The target is a PLAT domain-containing protein from Orbiliaceae.

Target sequence: MASAFSITITIKNDADFPLTFTGYGGQAGSDFETYPPQVISEHSSETFKETLEEIKNSTEGNASWNMLDQENFDFVDLKLVWLSGEQPLFKAEITGDENGKYELTSTVDGSTKVNVTVTLSKK

Starting nanobody (both chains are numbered sequentially): QVQLQESGGGLVQPGGSLRLSCAASGSISSINVMGWYRQDPGKGRELVALIYRNDYLFYAGSVKGRFTISRDNAKNTVYLEMSSLKPEDTAVYYCNAQLSRGGKKGELFWGQGTQVTVSS

Folding the sequences together gives this model.
């Protein structure tokens, strides 16, 4: 078995404009099995996955996207931060939604094989 | 500062075609999105098409399949190829550039507009 831990993240973009990738980060010693998507089209979903080789280790990962709201010209940033390993954690937030038009929700399931769904929607 | 110069507008019959151009100059390295809006007199500007820095394309539903946006990075120019034109496409077409600034609301730049008239 090559990996003891994984986190699979699905981003559902239920908004009217695309999310475009702005970057990722993380600790050396973990790998994306599937890289963060460059674009998450409007009204679409994309999935990516990170794995860890050591069963007792944890690592921090992060990824971010921007949505240019063409109705209000807000630059809305979606940021994800997670810890993989024995005690996984996940956080998602948006910033730049100056007009309060968006809602962000997430679900997290599993322990060693974590599944996350993050949904960005228009209020 | 970013300057946008449109060209290519004109009078055309229904079913005809036009190509609009928008040349960008000035401080263009931070442009995230360029594209086209259009406006009838007395109305707000309507989004037509966008091209993102990563080449993602976005079209308004009313123009999908008829209009094509593209970019020539060597010339810093964005094109709107319009085909199967209808009288409803009659408007002033404006080029737009959208720049992000870290920690601040993005900046918008507009061209002067170019008239497209579709009339039999």
């Amino acid at each position: 078995m090559a990996s003891a831990f994984s986190i699979t993240i699905t981003i559902k973009n239920d908004a009217d404009f695309p999310l475009t990738f702005t970057g990722y980060g993380g600790q050396a010693g973990s790998d994306f099995e599937t890289y963060p998507p460059q674009v998450i089209s409007e009204h679409s979903s994309e999935t990516f996955k990170e794995t860890l080789e050591e069963i007792k280790n944890s690592t921090e990962g992060n990824a971010s996207w921007n949505m240019l709201d063409q109705e209000n010209f807000d630059f809305v940033d979606l940021k994800l931060v997670w810890l993989s390993g024995e005690q996984p954690l996940f956080k998602a937030e948006i910033t730049g939604d100056e007009n309060g038009k968006y809602e962000l929700t997430s679900t997290v399931d599993g322990s060693t094989k974590v599944n996350v769904t993050v949904t960005l929607s228009k209020k | 500062q970013v300057q946008l110069q449109e060209s290519g507008g004109g009078l055309v019959q229904p079913g005809g075609s036009l190509r609009l151009s928008c040349a960008a100059s000035g401080s263009i390295s931070s442009i995230n999105v360029m594209g086209w809006y259009r406006q009838d007199p007395g109305k707000g500007r309507e989004l037509v098409a966008l091209i993102y820095r990563n080449d993602y394309l976005f079209y308004a539903g009313s123009v999908k399949g008829r209009f094509t946006i593209s970019r020539d990075n060597a010339k810093n120019t964005v094109y709107l190829e319009m085909s199967s034109l209808k009288p409803e496409d009659t408007a002033v077409y404006y080029c737009n550039a959208q720049l992000s600034r870290g920690g601040k609301k993005g900046e918008l730049f507009w061209g002067q507009g170019t008239q497209v008239t579709v009339s039999s």

Nothing here is measured in a lab: every structure is computed, and every effect is judged from the predicted interface.

What happens with Y56W? The binder's Y56, in CDR2, rests against the target's P18, V39 and S41 and hydrogen-bonds to S41 and E42.

Prediction: This design binds much more weakly than the starting nanobody, which remains the incumbent, or best so far. No reliable bound arrangement emerges. Tryptophan is bulkier and lacks the hydroxyl, so it probably fits this partly polar site poorly.

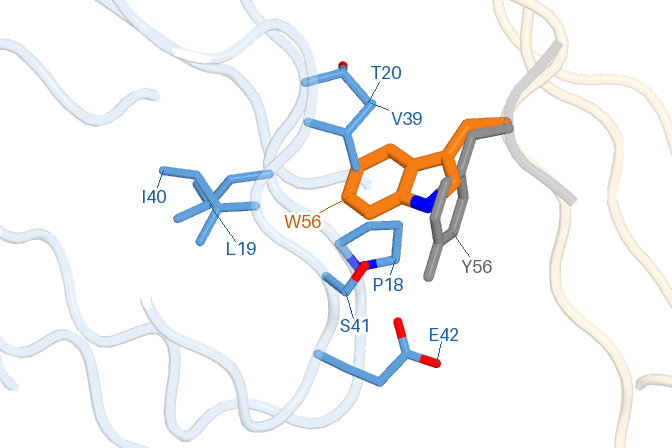
Y56W laid onto the earlier pose near target P18, V39, S41 and E42, with the old side chain gray, the new one orange and target residues blue. Each close-up shows one of several predicted models, with close polar atoms joined by dashes; the text goes by what most predictions agree on, which may be fewer bonds.

How does L50I fare together with Y56R? In CDR2, L50 lies against the target's Q70, while Y56 holds the patch from P18 to E42.

Prediction: The pair weakens binding, and its placement is uncertain. Arginine might seem a partner for the target's E42, but it gives up the aromatic ring. Isoleucine's different branching could also be responsible.

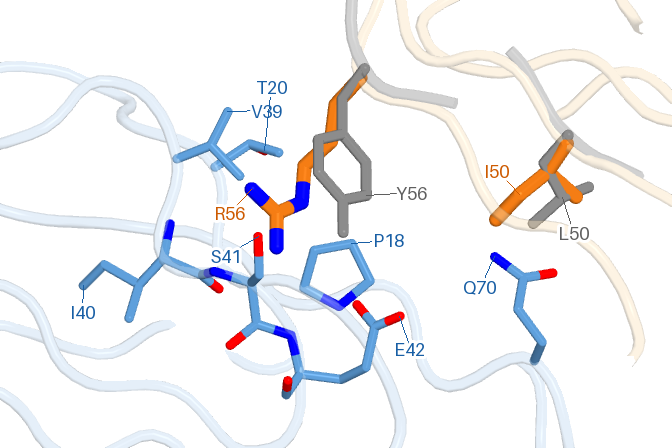
L50I and Y56R laid onto the earlier pose near target Q70, P18, V39 and E42.

Does N32D matter? This CDR1 asparagine only grazes the target's L68.

Prediction: Binding is essentially unchanged, and the incumbent stays. Aspartate grazes L68 too, suggesting that this peripheral position tolerates a charge.

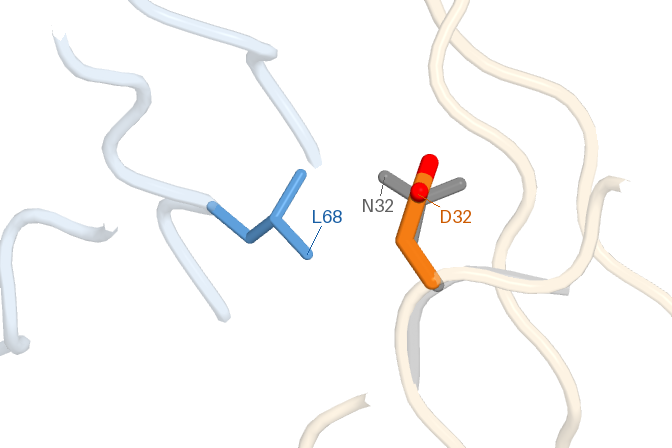
N32D beside target L68.

What comes of N54F with S100A? N54 in CDR2 brushes the target's T20, Q38 and V39, and S100 in CDR3 sits against its F75.

Prediction: The design binds more tightly and becomes the incumbent, carrying both mutations forward. F54 settles against the target's F21, Q38 and V39, while A100 keeps the F75 contact. Elsewhere, binder Y52 gains a hydrogen bond to Q70, R53 gains one to the F21 backbone, and F58 reaches P18. The ring may fill underused surface, and alanine may suit an aromatic neighbor, but their contributions cannot be separated.

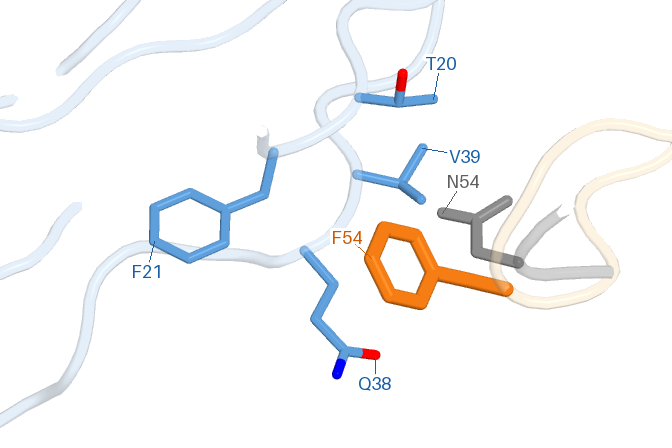
N54F among target T20, F21, Q38 and V39.

What about Y52W plus Y56L? Y52 in CDR2 covers the target's P18 and T20 and hydrogen-bonds to Q70. Y56 also touches P18 and bonds to S41 and E42.

Prediction: Binding is greatly diminished, with no dependable pose. Both tyrosine hydroxyls disappear and both side chains change shape, so either mutation could be the cause.

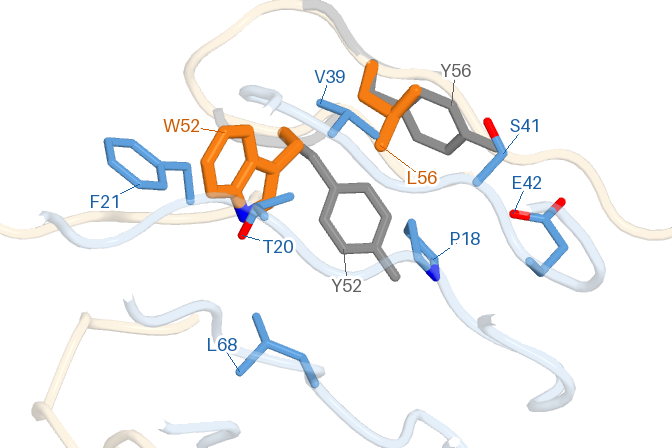
Y52W and Y56L laid onto the earlier pose near target P18, T20, S41 and E42.

Where does N32D lead when paired with Q98F? N32 skims the target's L68. Q98 in CDR3 touches L68 and F75 and hydrogen-bonds to Q70.

Prediction: The design binds about as well as the incumbent and is not kept. D32 now rests on L68, and F98 meets L68, F73 and D74. The target's Q70 loses its bonds from binder positions 98 and 52, and binder F58 leaves P18. New packing may roughly offset these losses.

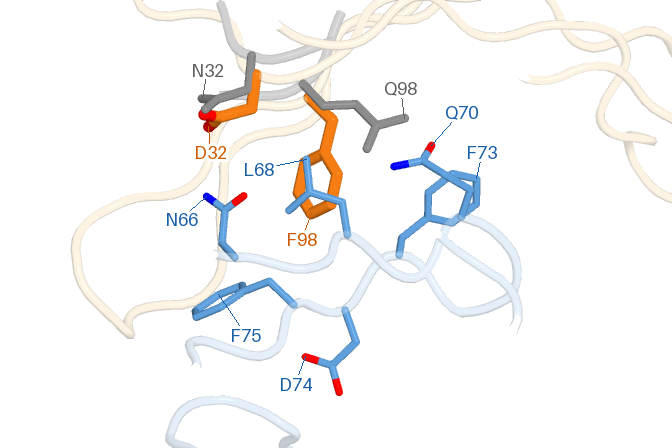
Q98F and N32D near target L68, Q70, F73 and F75.

How do Y52N and G103K affect binding? Y52 contacts the target's P18, T20 and Q70, while G103 in CDR3 hydrogen-bonds through its backbone to the target's D77.

Prediction: Together they weaken it sharply, leaving the pose unresolved. Asparagine probably cannot span tyrosine's contacts, and lysine, although opposite in charge to D77, may restrict the loop's backbone.

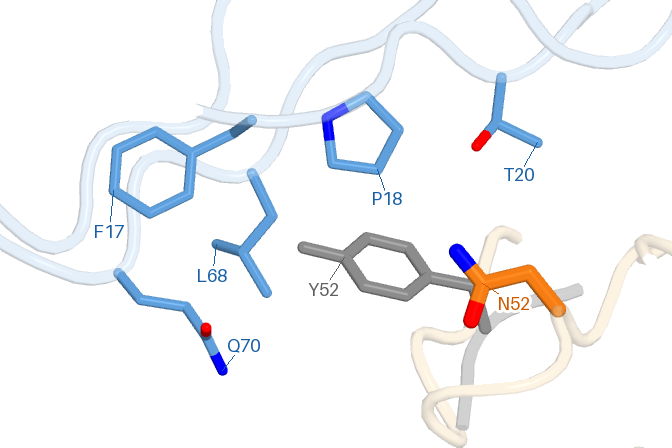
Y52N near target P18, T20 and Q70.

What does Y56N do alone? The tyrosine supplies both packing on the target's P18 and V39 and hydrogen bonds to S41 and E42.

Prediction: The nanobody binds far more weakly and cannot be placed with confidence. Asparagine can form hydrogen bonds, but it is short and has no ring. Given the tryptophan result too, this site seems to need tyrosine's particular shape and reach.

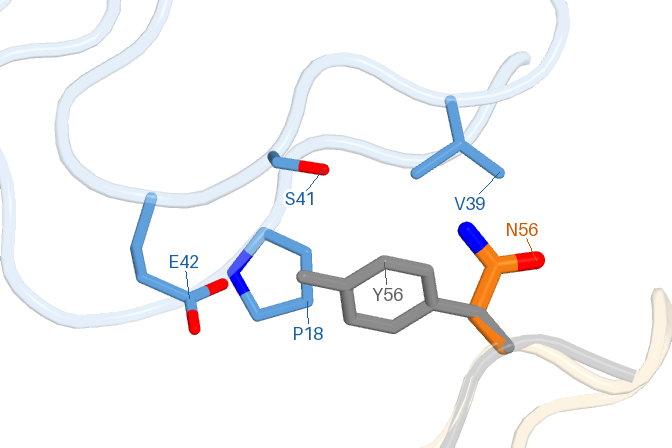
Y56N laid onto the earlier pose near target P18, V39, S41 and E42.

What follows from L50D with G102V? L50 leans on the target's Q70, and G102 in CDR3 makes only glancing contact with its D77.

Prediction: Binding is much diminished, and no trustworthy complex forms. Burying an aspartate beside Q70 could be costly, as could stiffening the loop with valine.

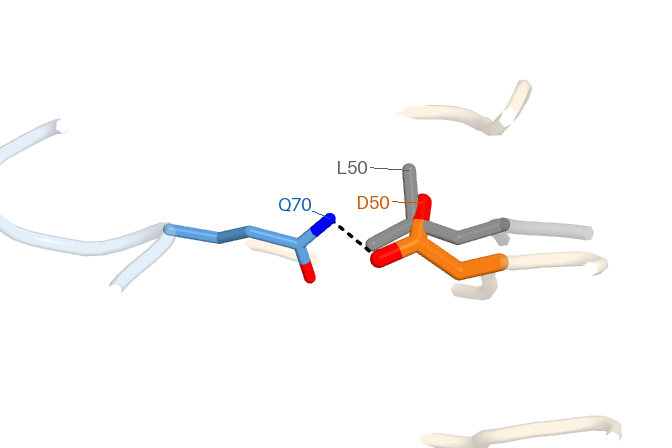
L50D beside target Q70.

How does the target respond to A100F and G103M? In CDR3, A100 touches the target's F75, and the G103 backbone bonds to D77.

Prediction: This design binds much more weakly. F100 contacts N66 and F75, and M103 lies against the target's K79 instead of bonding to D77. Binder V33 loses L68, and F54 loses V39. The added bulk may push the nanobody out of its seat.

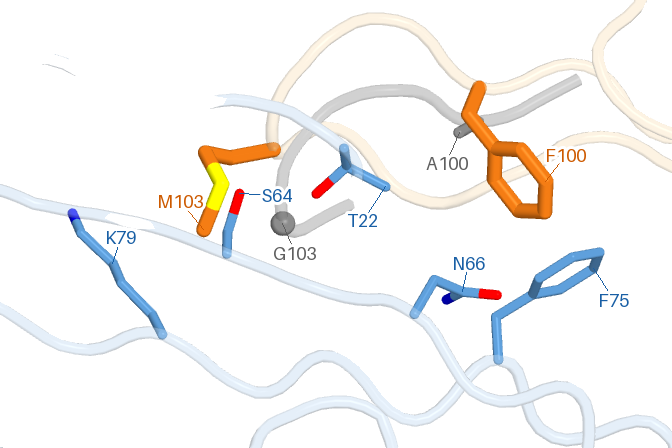
A100F and G103M near target N66, F75 and K79, with the old binder laid onto the new pose.

What is the effect of F58W with E107Y? F58 in CDR2 nestles against the target's F17, P18 and E42, whereas E107 in CDR3 hardly reaches F75.

Prediction: The mutations diminish binding. W58 keeps F17 and bonds to the target's D16 backbone but gives up P18 and E42. Y107 finds no lasting partner, and binder Y52 loses its bond to Q70. The new hydrogen bond apparently does not make up for what is lost.

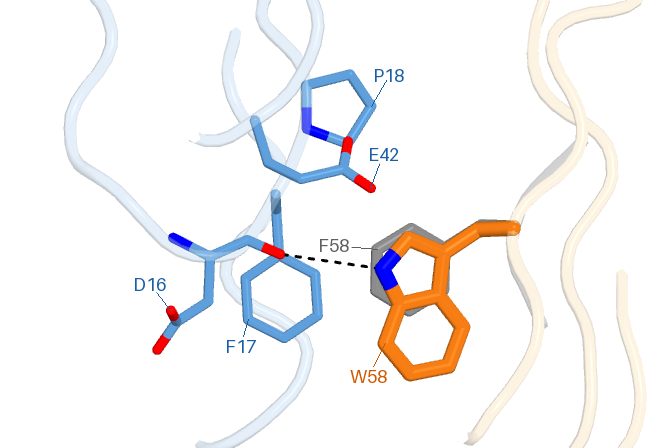
F58W near target D16, F17, P18 and E42.

What does G103S do by itself? The glycine's link to the target is its backbone hydrogen bond to D77.

Prediction: Even this small mutation greatly weakens binding. S103 has no consistent target contact, and the binder also loses the Y52 bond to Q70 and the F58 contact with P18. The loop may need a backbone shape that favors glycine, which would fit the lysine and methionine designs as well.

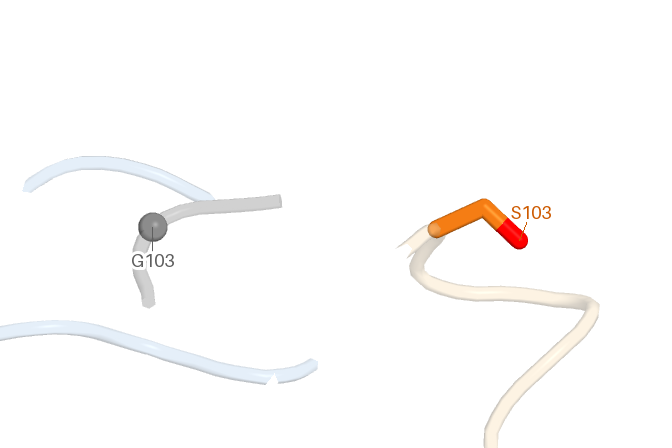
G103S, with the old binder laid onto the new pose.

And N32S? The CDR1 asparagine is in only light contact with the target's L68.

Prediction: The design binds more weakly. Serine still skims L68, while binder Y52 and F58 lose Q70 and P18, respectively. The local contacts do not explain why.

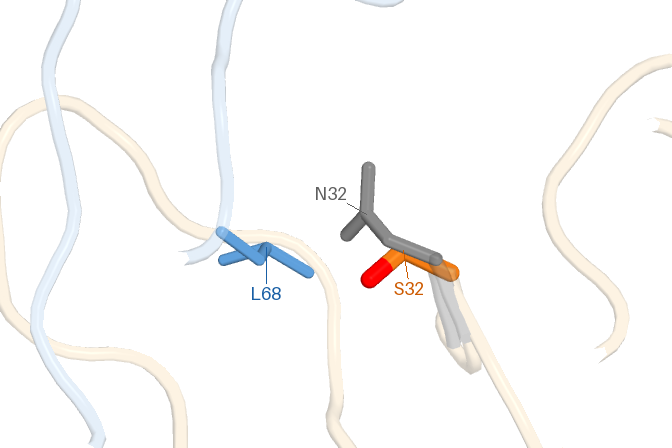
N32S beside target L68.

What happens when N32D accompanies L108V? N32 sits at the edge of the target's L68, and L108 in CDR3 rests on its F73.

Prediction: The pair boosts binding, and both mutations pass into a new incumbent. D32 brushes N66 and L68, V108 retains F73, and binder R53 gains a hydrogen bond to the target's T20. N32D was neutral earlier, which hints that the shorter valine helps, but L108V is never tested alone.

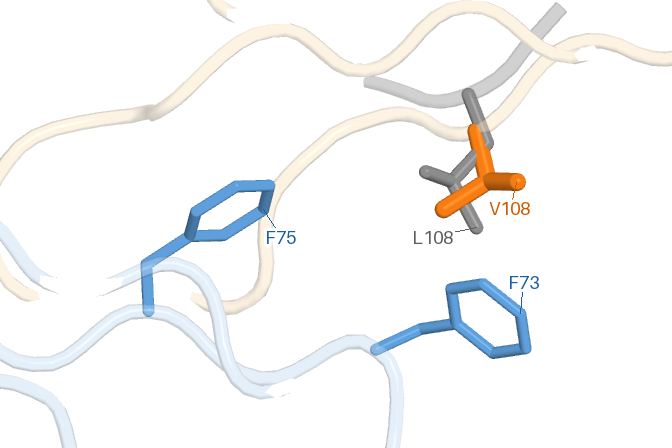
L108V near target F73 and F75.

Does L99R change anything? This CDR3 leucine makes marginal contact with the target's F75.

Prediction: It strengthens binding, and the design becomes the incumbent. Arginine's contact with F75 is just as marginal, so direct contacts do not account for the gain. A positive charge may suit the acidic target, though no salt bridge from R99 appears.

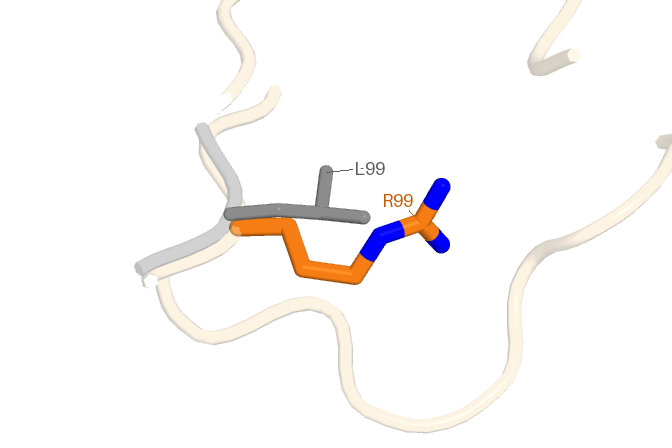
Close-up of L99R in the binder.

How do Y56F and F58V fare? Y56 packs on the target's P18, V39 and S41 and bonds to S41 and E42, while F58 contacts F17, P18 and E42.

Prediction: The nanobody binds more weakly. F56 preserves the packing but loses the hydrogen bonds, and V58 has no stable target contact. Binder R53 and F54 also lose their hold on T20. The missing hydroxyl, the missing ring at 58, or both could be responsible.

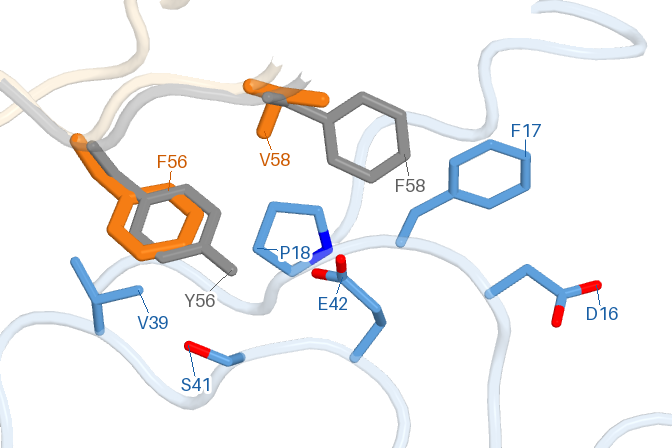
Y56F and F58V near target F17, P18, V39, S41 and E42.

What results from Y56G with A100W? Y56 spans the target's P18, V39, S41 and E42, and A100 lies against its F75.

Prediction: Binding is far weaker, with no credible pose. Glycine removes all of tyrosine's side-chain contacts, and tryptophan may crowd the space beside F75.

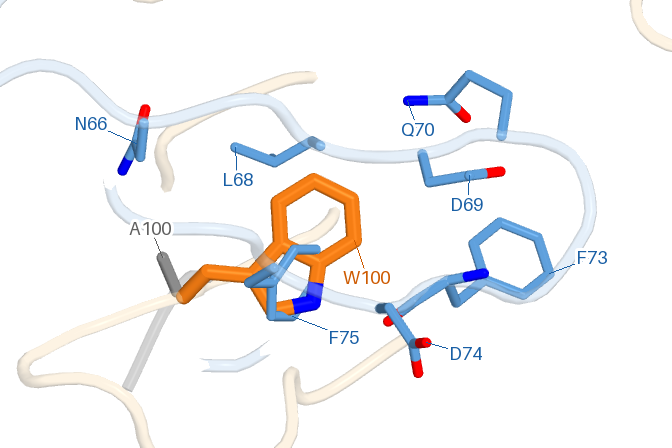
A100W laid onto the earlier pose near target N66, L68, F73 and F75.

The best design overall carries N32D, N54F, L99R, S100A and L108V. It has a confidently modelled interface and is predicted to bind much more tightly than the starting nanobody.

Final sequence: QVQLQESGGGLVQPGGSLRLSCAASGSISSIDVMGWYRQDPGKGRELVALIYRFDYLFYAGSVKGRFTISRDNAKNTVYLEMSSLKPEDTAVYYCNAQRARGGKKGEVFWGQGTQVTVSS

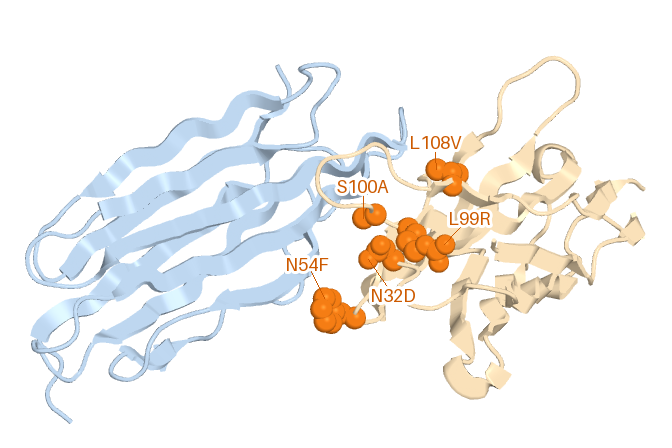
The final complex, with the target pale blue, the binder pale orange and the mutated side chains as orange spheres.

Against this target, the predictions favor an aromatic CDR2. Binder Y56 offers a ring for the target's P18 and V39 and a hydroxyl for S41 and E42, and every design replacing it is predicted to bind more weakly. Y52, F54 and F58 cover the target's F17, P18, T20, F21 and Q38, with R53 hydrogen-bonding to T20 and F21.

On the neighboring patch, the target's Q70 takes hydrogen bonds from binder Y37, Y52 and Q98 and packing from L50. The target's L68, F73 and F75 are met by hydrophobic side chains at binder positions 33, 100, 108 and 110. The predictions also favor glycine at 103, bonded to the target's D77, and arginine over leucine at 99.

They argue most clearly against replacing Y56 or G103. With less certainty, because those mutations came in pairs, they also discourage large rings at 100, a charge at 50, and resizing Y52 or F58.